User: My target is the bromodomain of human Peregrin: MQLTPFLILLRKTLEQLQEKDTGNIFSEPVPLSEVPDYLDHIKKPMDFFTMKQNLEAYRYLNFDDFEEDFNLIVSNCLKYNAKDTIFYRAAVRLREQGGAVLRQA

The starting design is a 67-residue minibinder: SFSGMNEEEVRGAIAALEALLAFVQENFDRDDEVVKAIILALKRTIIRLGYALDTKKKERREREEGQ

Here is the predicted structure of the unmutated complex.
Amino acid sequence: MQLTPFLILLRKTLEQLQEKDTGNIFSEPVPLSEVPDYLDHIKKPMDFFTMKQNLEAYRYLNFDDFEEDFNLIVSNCLKYNAKDTIFYRAAVRLREQGGAVLRQA
Amino acid sequence: SFSGMNEEEVRGAIAALEALLAFVQENFDRDDEVVKAIILALKRTIIRLGYALDTKKKERREREEGQ
Repeated sequence: MQLTPFLILLRKTLEQLQEKDTGNIFSEPVPLSEVPDYLDHIKKPMDFFTMKQNLEAYRYLNFDDFEEDFNLIVSNCLKYNAKDTIFYRAAVRLREQGGAVLRQA
Repeated sequence: SFSGMNEEEVRGAIAALEALLAFVQENFDRDDEVVKAIILALKRTIIRLGYALDTKKKERREREEGQ
């Protein structure tokens, strides 16, 4: 696949993934000022804004690298947050609804 | 940072902002650019408060386990 159609596909896919995050919980980096121990647990923070920056910087040259970063948004959240939090539950929902989006792409 | 608030104050702030968010979403045109900015700001603040609350709960639990 040529680069331009591929980037168009990734932009569309990223928009569709973000639509599943209705609370915008994953739109921006986890705020380290409110979560000062976050980097003690999470070695590669990820969020949708960072993914957009990576996409436009040509850091996703195949779909697997894009999907890996999406999966990292989910796995980081499930790892750091307790199961009884709105964050954990949002990550479970995003995994399910985002998985459907990725299968259609 | 919300470090100067206790858990009860943070919970109260979340509840108030969630009510305001619902009011804005129900009563204003969501396609209006000013309304979109307000909704985004409310959501960001609620999320930051949610993280602050969970951090305070974790610190409290750690103090209780250390006793």

How does it sit on the target?

Reply: It binds mainly through its second helix. Binder Tyr51 nestles among target Val30, Pro31, Val35 and Phe87, while Ile47 rests on target Ile25. Binder Arg44, Arg48 and Lys58 form salt bridges with target Glu28, Glu34 and Asp37, respectively, and binder Phe2, Lys43 and Thr55 add hydrogen bonds. Every structure and binding outcome here is computed, not measured.

User: What do Ala52Asn and Lys58Asn do to the binder?

Reply: Predicted binding is far weaker. Ala52 only grazes target Glu34, but Lys58 pairs with target Asp37, a salt bridge that neutral asparagine cannot make. That loss may matter, though the variant cannot be placed reliably.

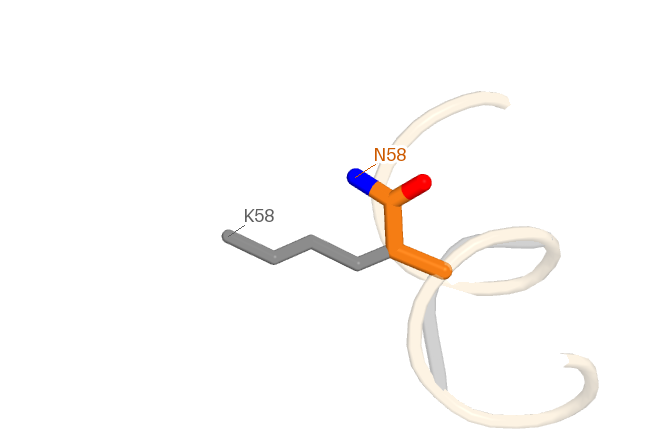
Lys58Asn, with the old binder overlaid on the new pose, the old side chain gray and the new orange; target residues, otherwise blue, are too distant to draw. Only one of the repeated predictions is pictured each time, with dashes for its possible hydrogen bonds; some don't hold up in repeat predictions, and the text doesn't count them.

User: What about Arg44Lys with Arg48Leu?

Reply: Computed binding goes down sharply. Lys44 keeps the salt bridge to target Glu28, but Leu48 gives up arginine's contacts with target Pro31 and Ser33 and its charge pairing with Glu34. Position 48 seems the likelier cause, although contacts also shift elsewhere.

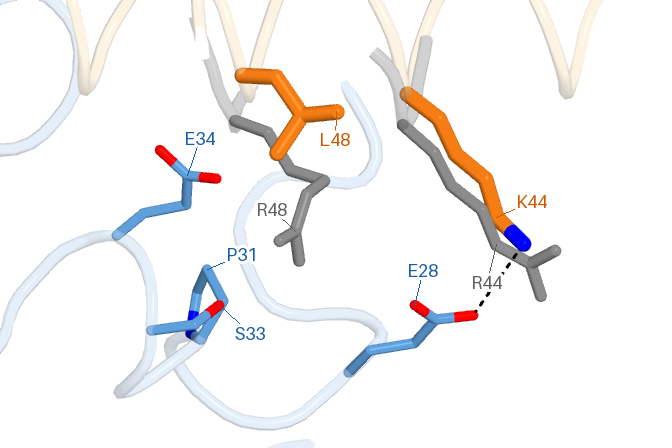
Arg48Leu and Arg44Lys beside target Glu28, Pro31, Ser33 and Glu34.

User: And Ile47Thr with Arg48Tyr?

Reply: The predicted effect is strongly negative. The mutations replace the side chains lying against target Ile25, Pro31 and Glu34, and no trustworthy pose shows what their successors do.

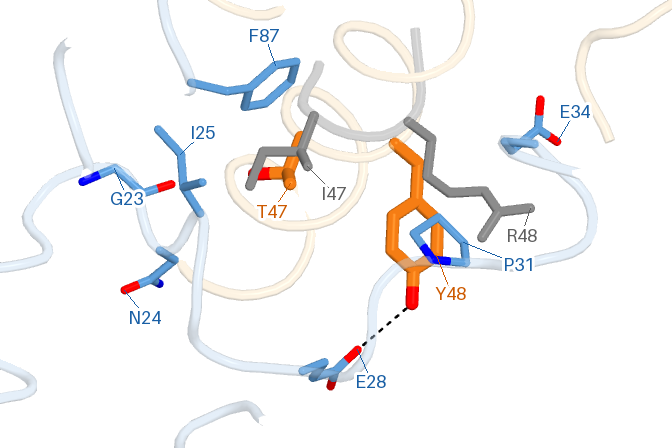
Arg48Tyr and Ile47Thr with target Ile25, Pro31, Glu34 and Phe87.

User: How about Ile47Thr with Arg48His?

Reply: Predicted binding is stronger, and this variant becomes the baseline. Thr47 trades packing against target Ile25 for light contact with Gly23, Asn24, Ile25 and Phe87. His48 stays against target Pro31 but loses arginine's polar bonds. Only position 48 differs from the previous variant, so histidine is favored over tyrosine, perhaps because its smaller ring fits better beside the proline.

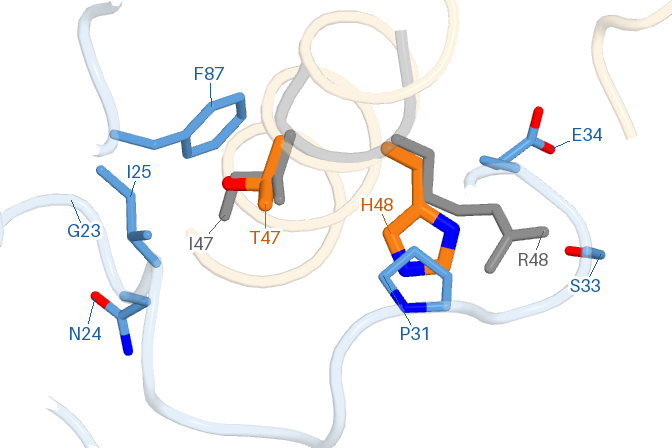
Arg48His and Ile47Thr with target Ile25, Pro31, Ser33 and Glu34.

User: What happens with Ser1Lys and Leu40Tyr?

Reply: Computed binding goes up slightly, and both mutations join the baseline. On the second helix, Leu40 only brushes target Asn24, whereas Tyr40 lies against target Glu28 and hydrogen-bonds to it. That plausibly explains the gain, since position 1, in the terminal loop, remains loosely engaged.

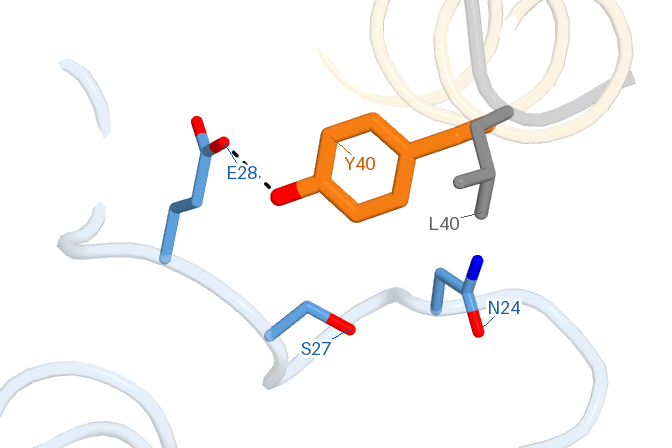
Leu40Tyr near target Asn24, Ser27 and Glu28.

User: And Phe2Leu with Gly50Arg?

Reply: The predicted effect is slightly negative. Leu2 touches target Glu34 as phenylalanine does, and Arg50 adds packing against target Ile86 and Phe87. These contacts do not explain the dip.

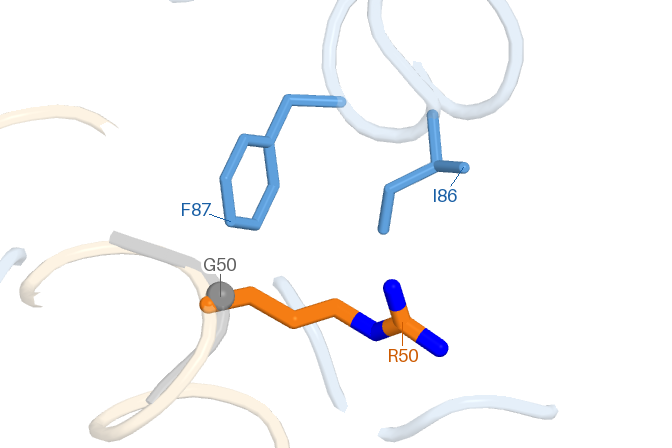
Gly50Arg beside target Ile86 and Phe87.

User: What about Tyr40Leu with Gly50His?

Reply: Predicted binding is essentially unchanged, so the baseline stays. Leu40 loses the hydrogen bond to target Glu28, while His50 reaches target Ile86 and Phe87 from a position that previously has no side chain. The loss and gain may cancel.

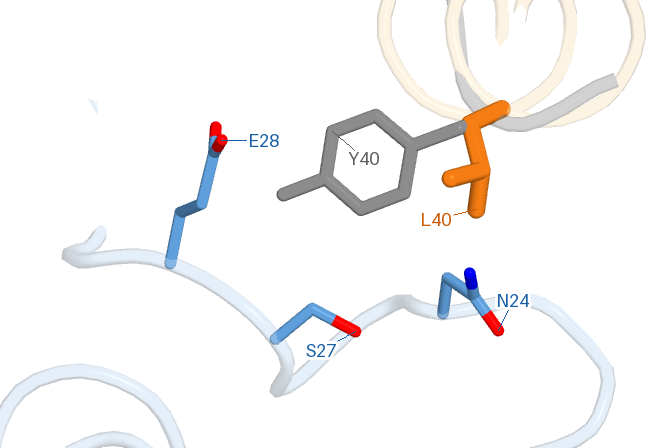
Tyr40Leu near target Asn24, Ser27 and Glu28.

User: How do Thr47Ile and His48Tyr fare?

Reply: Computed binding goes down steeply. Ile47 regains its packing against target Ile25, and Tyr48 still meets target Pro31, so these contacts offer little explanation. Both variants carrying Tyr48 fare badly, however, suggesting that this ring suits the site poorly.

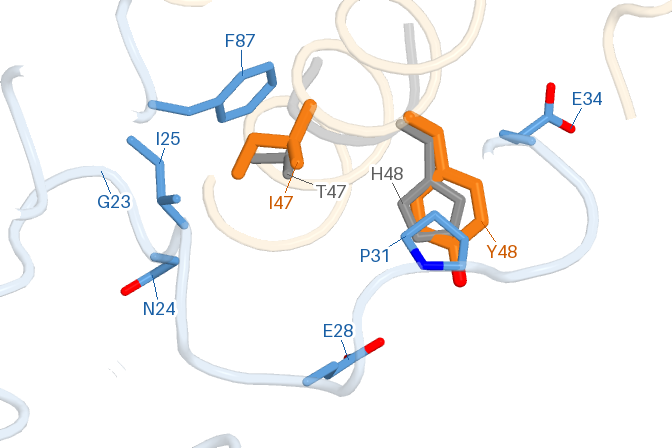
Thr47Ile and His48Tyr with target Ile25, Pro31, Glu34 and Phe87.

User: And Lys1Gly with Tyr40Leu?

Reply: This variant has weaker predicted binding. Gly1 loses only a faint contact with target Ser33, while Leu40 cannot hydrogen-bond to target Glu28. The missing tyrosine may be the larger cost.

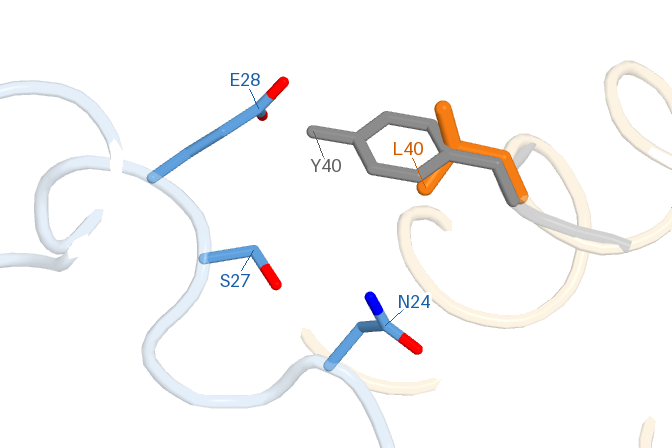
Tyr40Leu with target Asn24, Ser27 and Glu28.

User: What do Thr47Arg and Tyr51Ile do?

Reply: They make predicted binding much weaker, leaving no dependable pose. Isoleucine removes the aromatic ring from the target's hydrophobic patch around Val30 and Phe87, and arginine puts a long, charged chain where threonine sits near target Ile25. Either could be responsible.

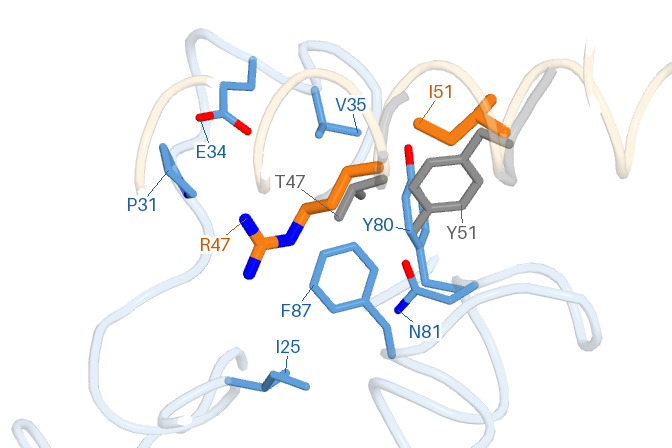
Tyr51Ile and Thr47Arg, with the old binder overlaid on the new pose, near target Ile25, Pro31, Val35 and Phe87.

User: What about Lys1Thr with Thr47Trp?

Reply: The predicted effect is large and negative. Both original residues touch the target only lightly, and the new placement is uncertain. Bulky tryptophan may crowd the space by target Ile25 and Phe87 that accommodates threonine or isoleucine.

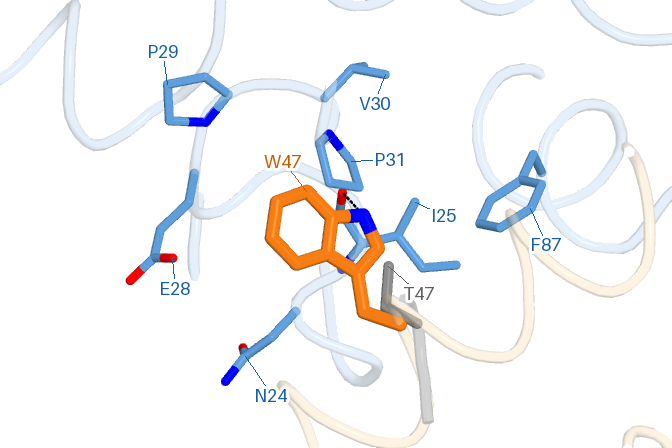
Thr47Trp among target Asn24, Ile25, Val30 and Phe87.

User: And Lys1Ser with Glu59Arg?

Reply: Predicted binding is slightly stronger, making this the baseline. The restored Ser1 settles against target Ser33, which lysine only skims. Arg59 just reaches target Pro36, whereas glutamate has no lasting contact. Its positive charge might also suit nearby target Asp37, but neither mutation is tested alone.

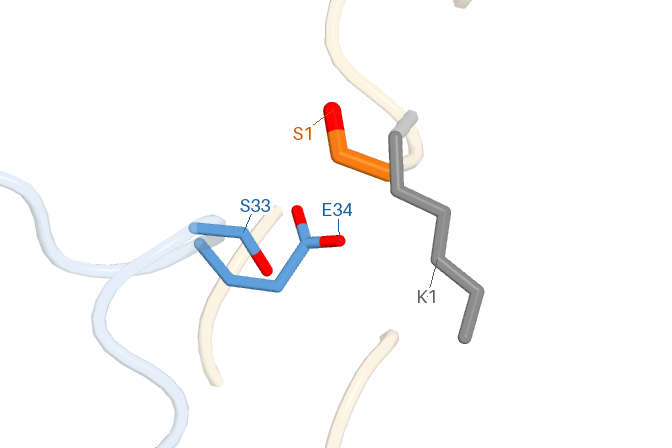
Lys1Ser beside target Ser33 and Glu34.

User: How about Arg44Tyr with Ala52Arg?

Reply: Computed binding goes far down, and the pose becomes unreliable. Tyrosine cannot preserve Arg44's salt bridge to target Glu28, and arginine may be too large for Ala52's place beside target Glu34.

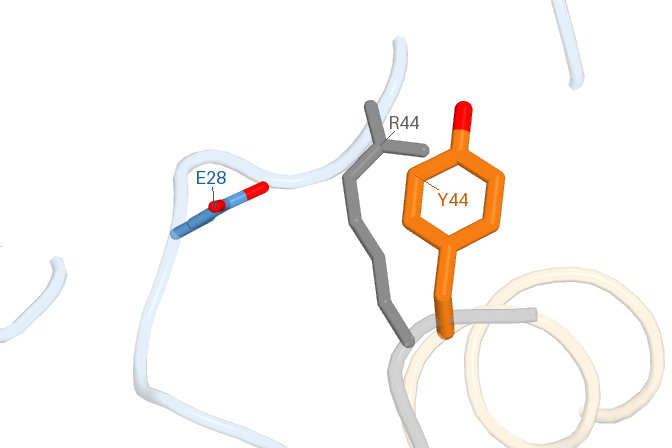
Arg44Tyr with target Glu28.

User: What happens with Tyr40His and Thr55Val?

Reply: The predicted effect is negative. The shorter His40 only grazes target Glu28, and Val55 lacks the hydroxyl that bonds to the backbone of target Glu34. Both lost hydrogen bonds may contribute, despite a new salt bridge between binder Arg61 and target Asp84.

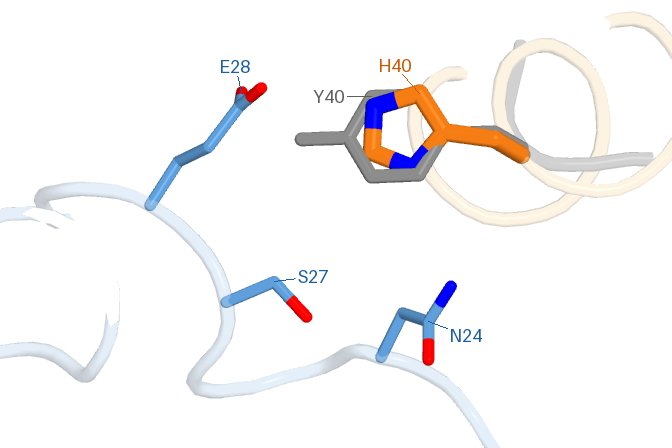
Tyr40His near target Asn24, Ser27 and Glu28.

User: And Arg44Tyr with Tyr51Phe?

Reply: Predicted binding is much weaker, with no reliable placement. Phe51 keeps a ring for the target's hydrophobic patch but drops the hydroxyl, while Tyr44 again removes the charge facing target Glu28. The repeated Arg44Tyr is suspect, although that does not show Phe51 to be harmless.

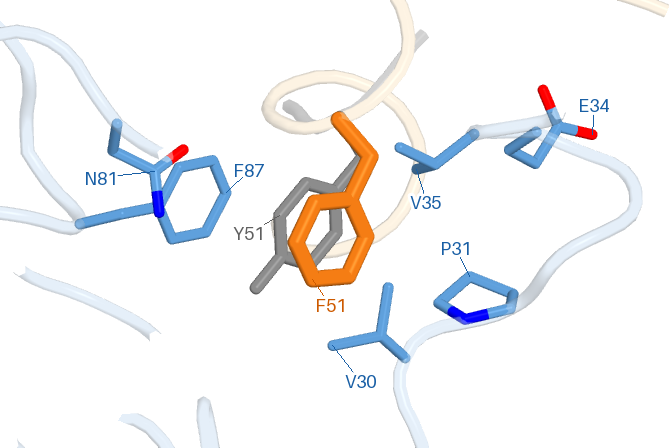
Tyr51Phe among target Val30, Pro31, Val35 and Phe87.

User: What about Ile38Thr with Tyr40Leu?

Reply: Computed binding goes down. Position 38 makes no consistent target contact with either side chain, while Leu40 again lets go of target Glu28. That points to the lost tyrosine, though Thr38 could also affect the binder's helix.

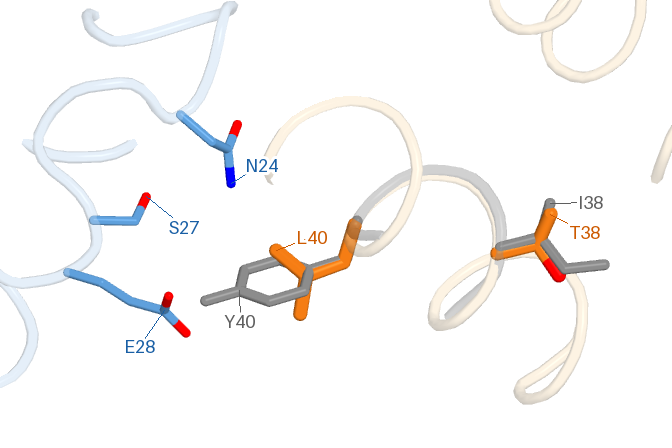
Tyr40Leu and Ile38Thr with target Asn24, Ser27 and Glu28.

User: Which design is best overall?

Reply: The baseline carrying Leu40Tyr, Ile47Thr, Arg48His and Glu59Arg has far stronger predicted binding than the start, with a confidently modelled interface.

Its sequence is: SFSGMNEEEVRGAIAALEALLAFVQENFDRDDEVVKAIIYALKRTITHLGYALDTKKKRRREREEGQ

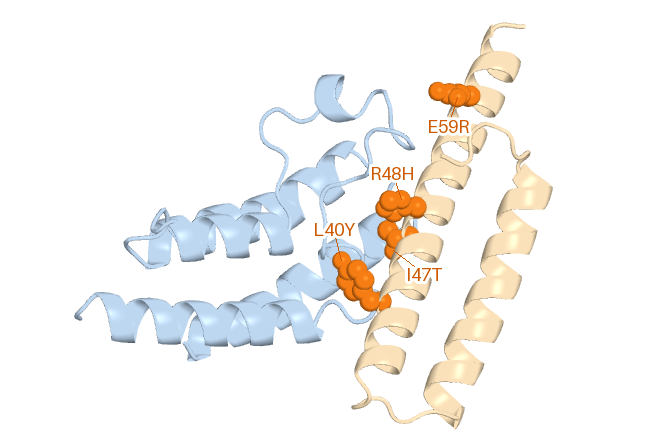
The whole final complex, with the target pale blue, the binder pale orange and side chains that differ from the start as orange spheres.

User: What does this target want from a binder?

Reply: The predictions favor a helix with hydrophobic packing at its center and polar contacts on either side. Binder Tyr51 covers target Val30, Pro31, Val35 and Phe87, supported by a small Thr47 paired with a compact His48 ring. Binder Tyr40 and positively charged Arg44 both engage target Glu28, while Lys58 pairs with target Asp37. Binder Lys43 and Thr55 supply hydrogen bonds to the target backbone, and binder Ser1 and Phe2 rest against target Ser33 and Glu34.

The predictions disfavor bulky arginine or tryptophan at binder position 47, leucine or tyrosine at 48, and losing the ring at 51, the charges at 44 and 58, or the hydroxyls at 40 and 55. Extra packing from position 50 brings no net gain in the variants that have it. Because the mutations come in pairs, most of these preferences for individual residues remain inferences.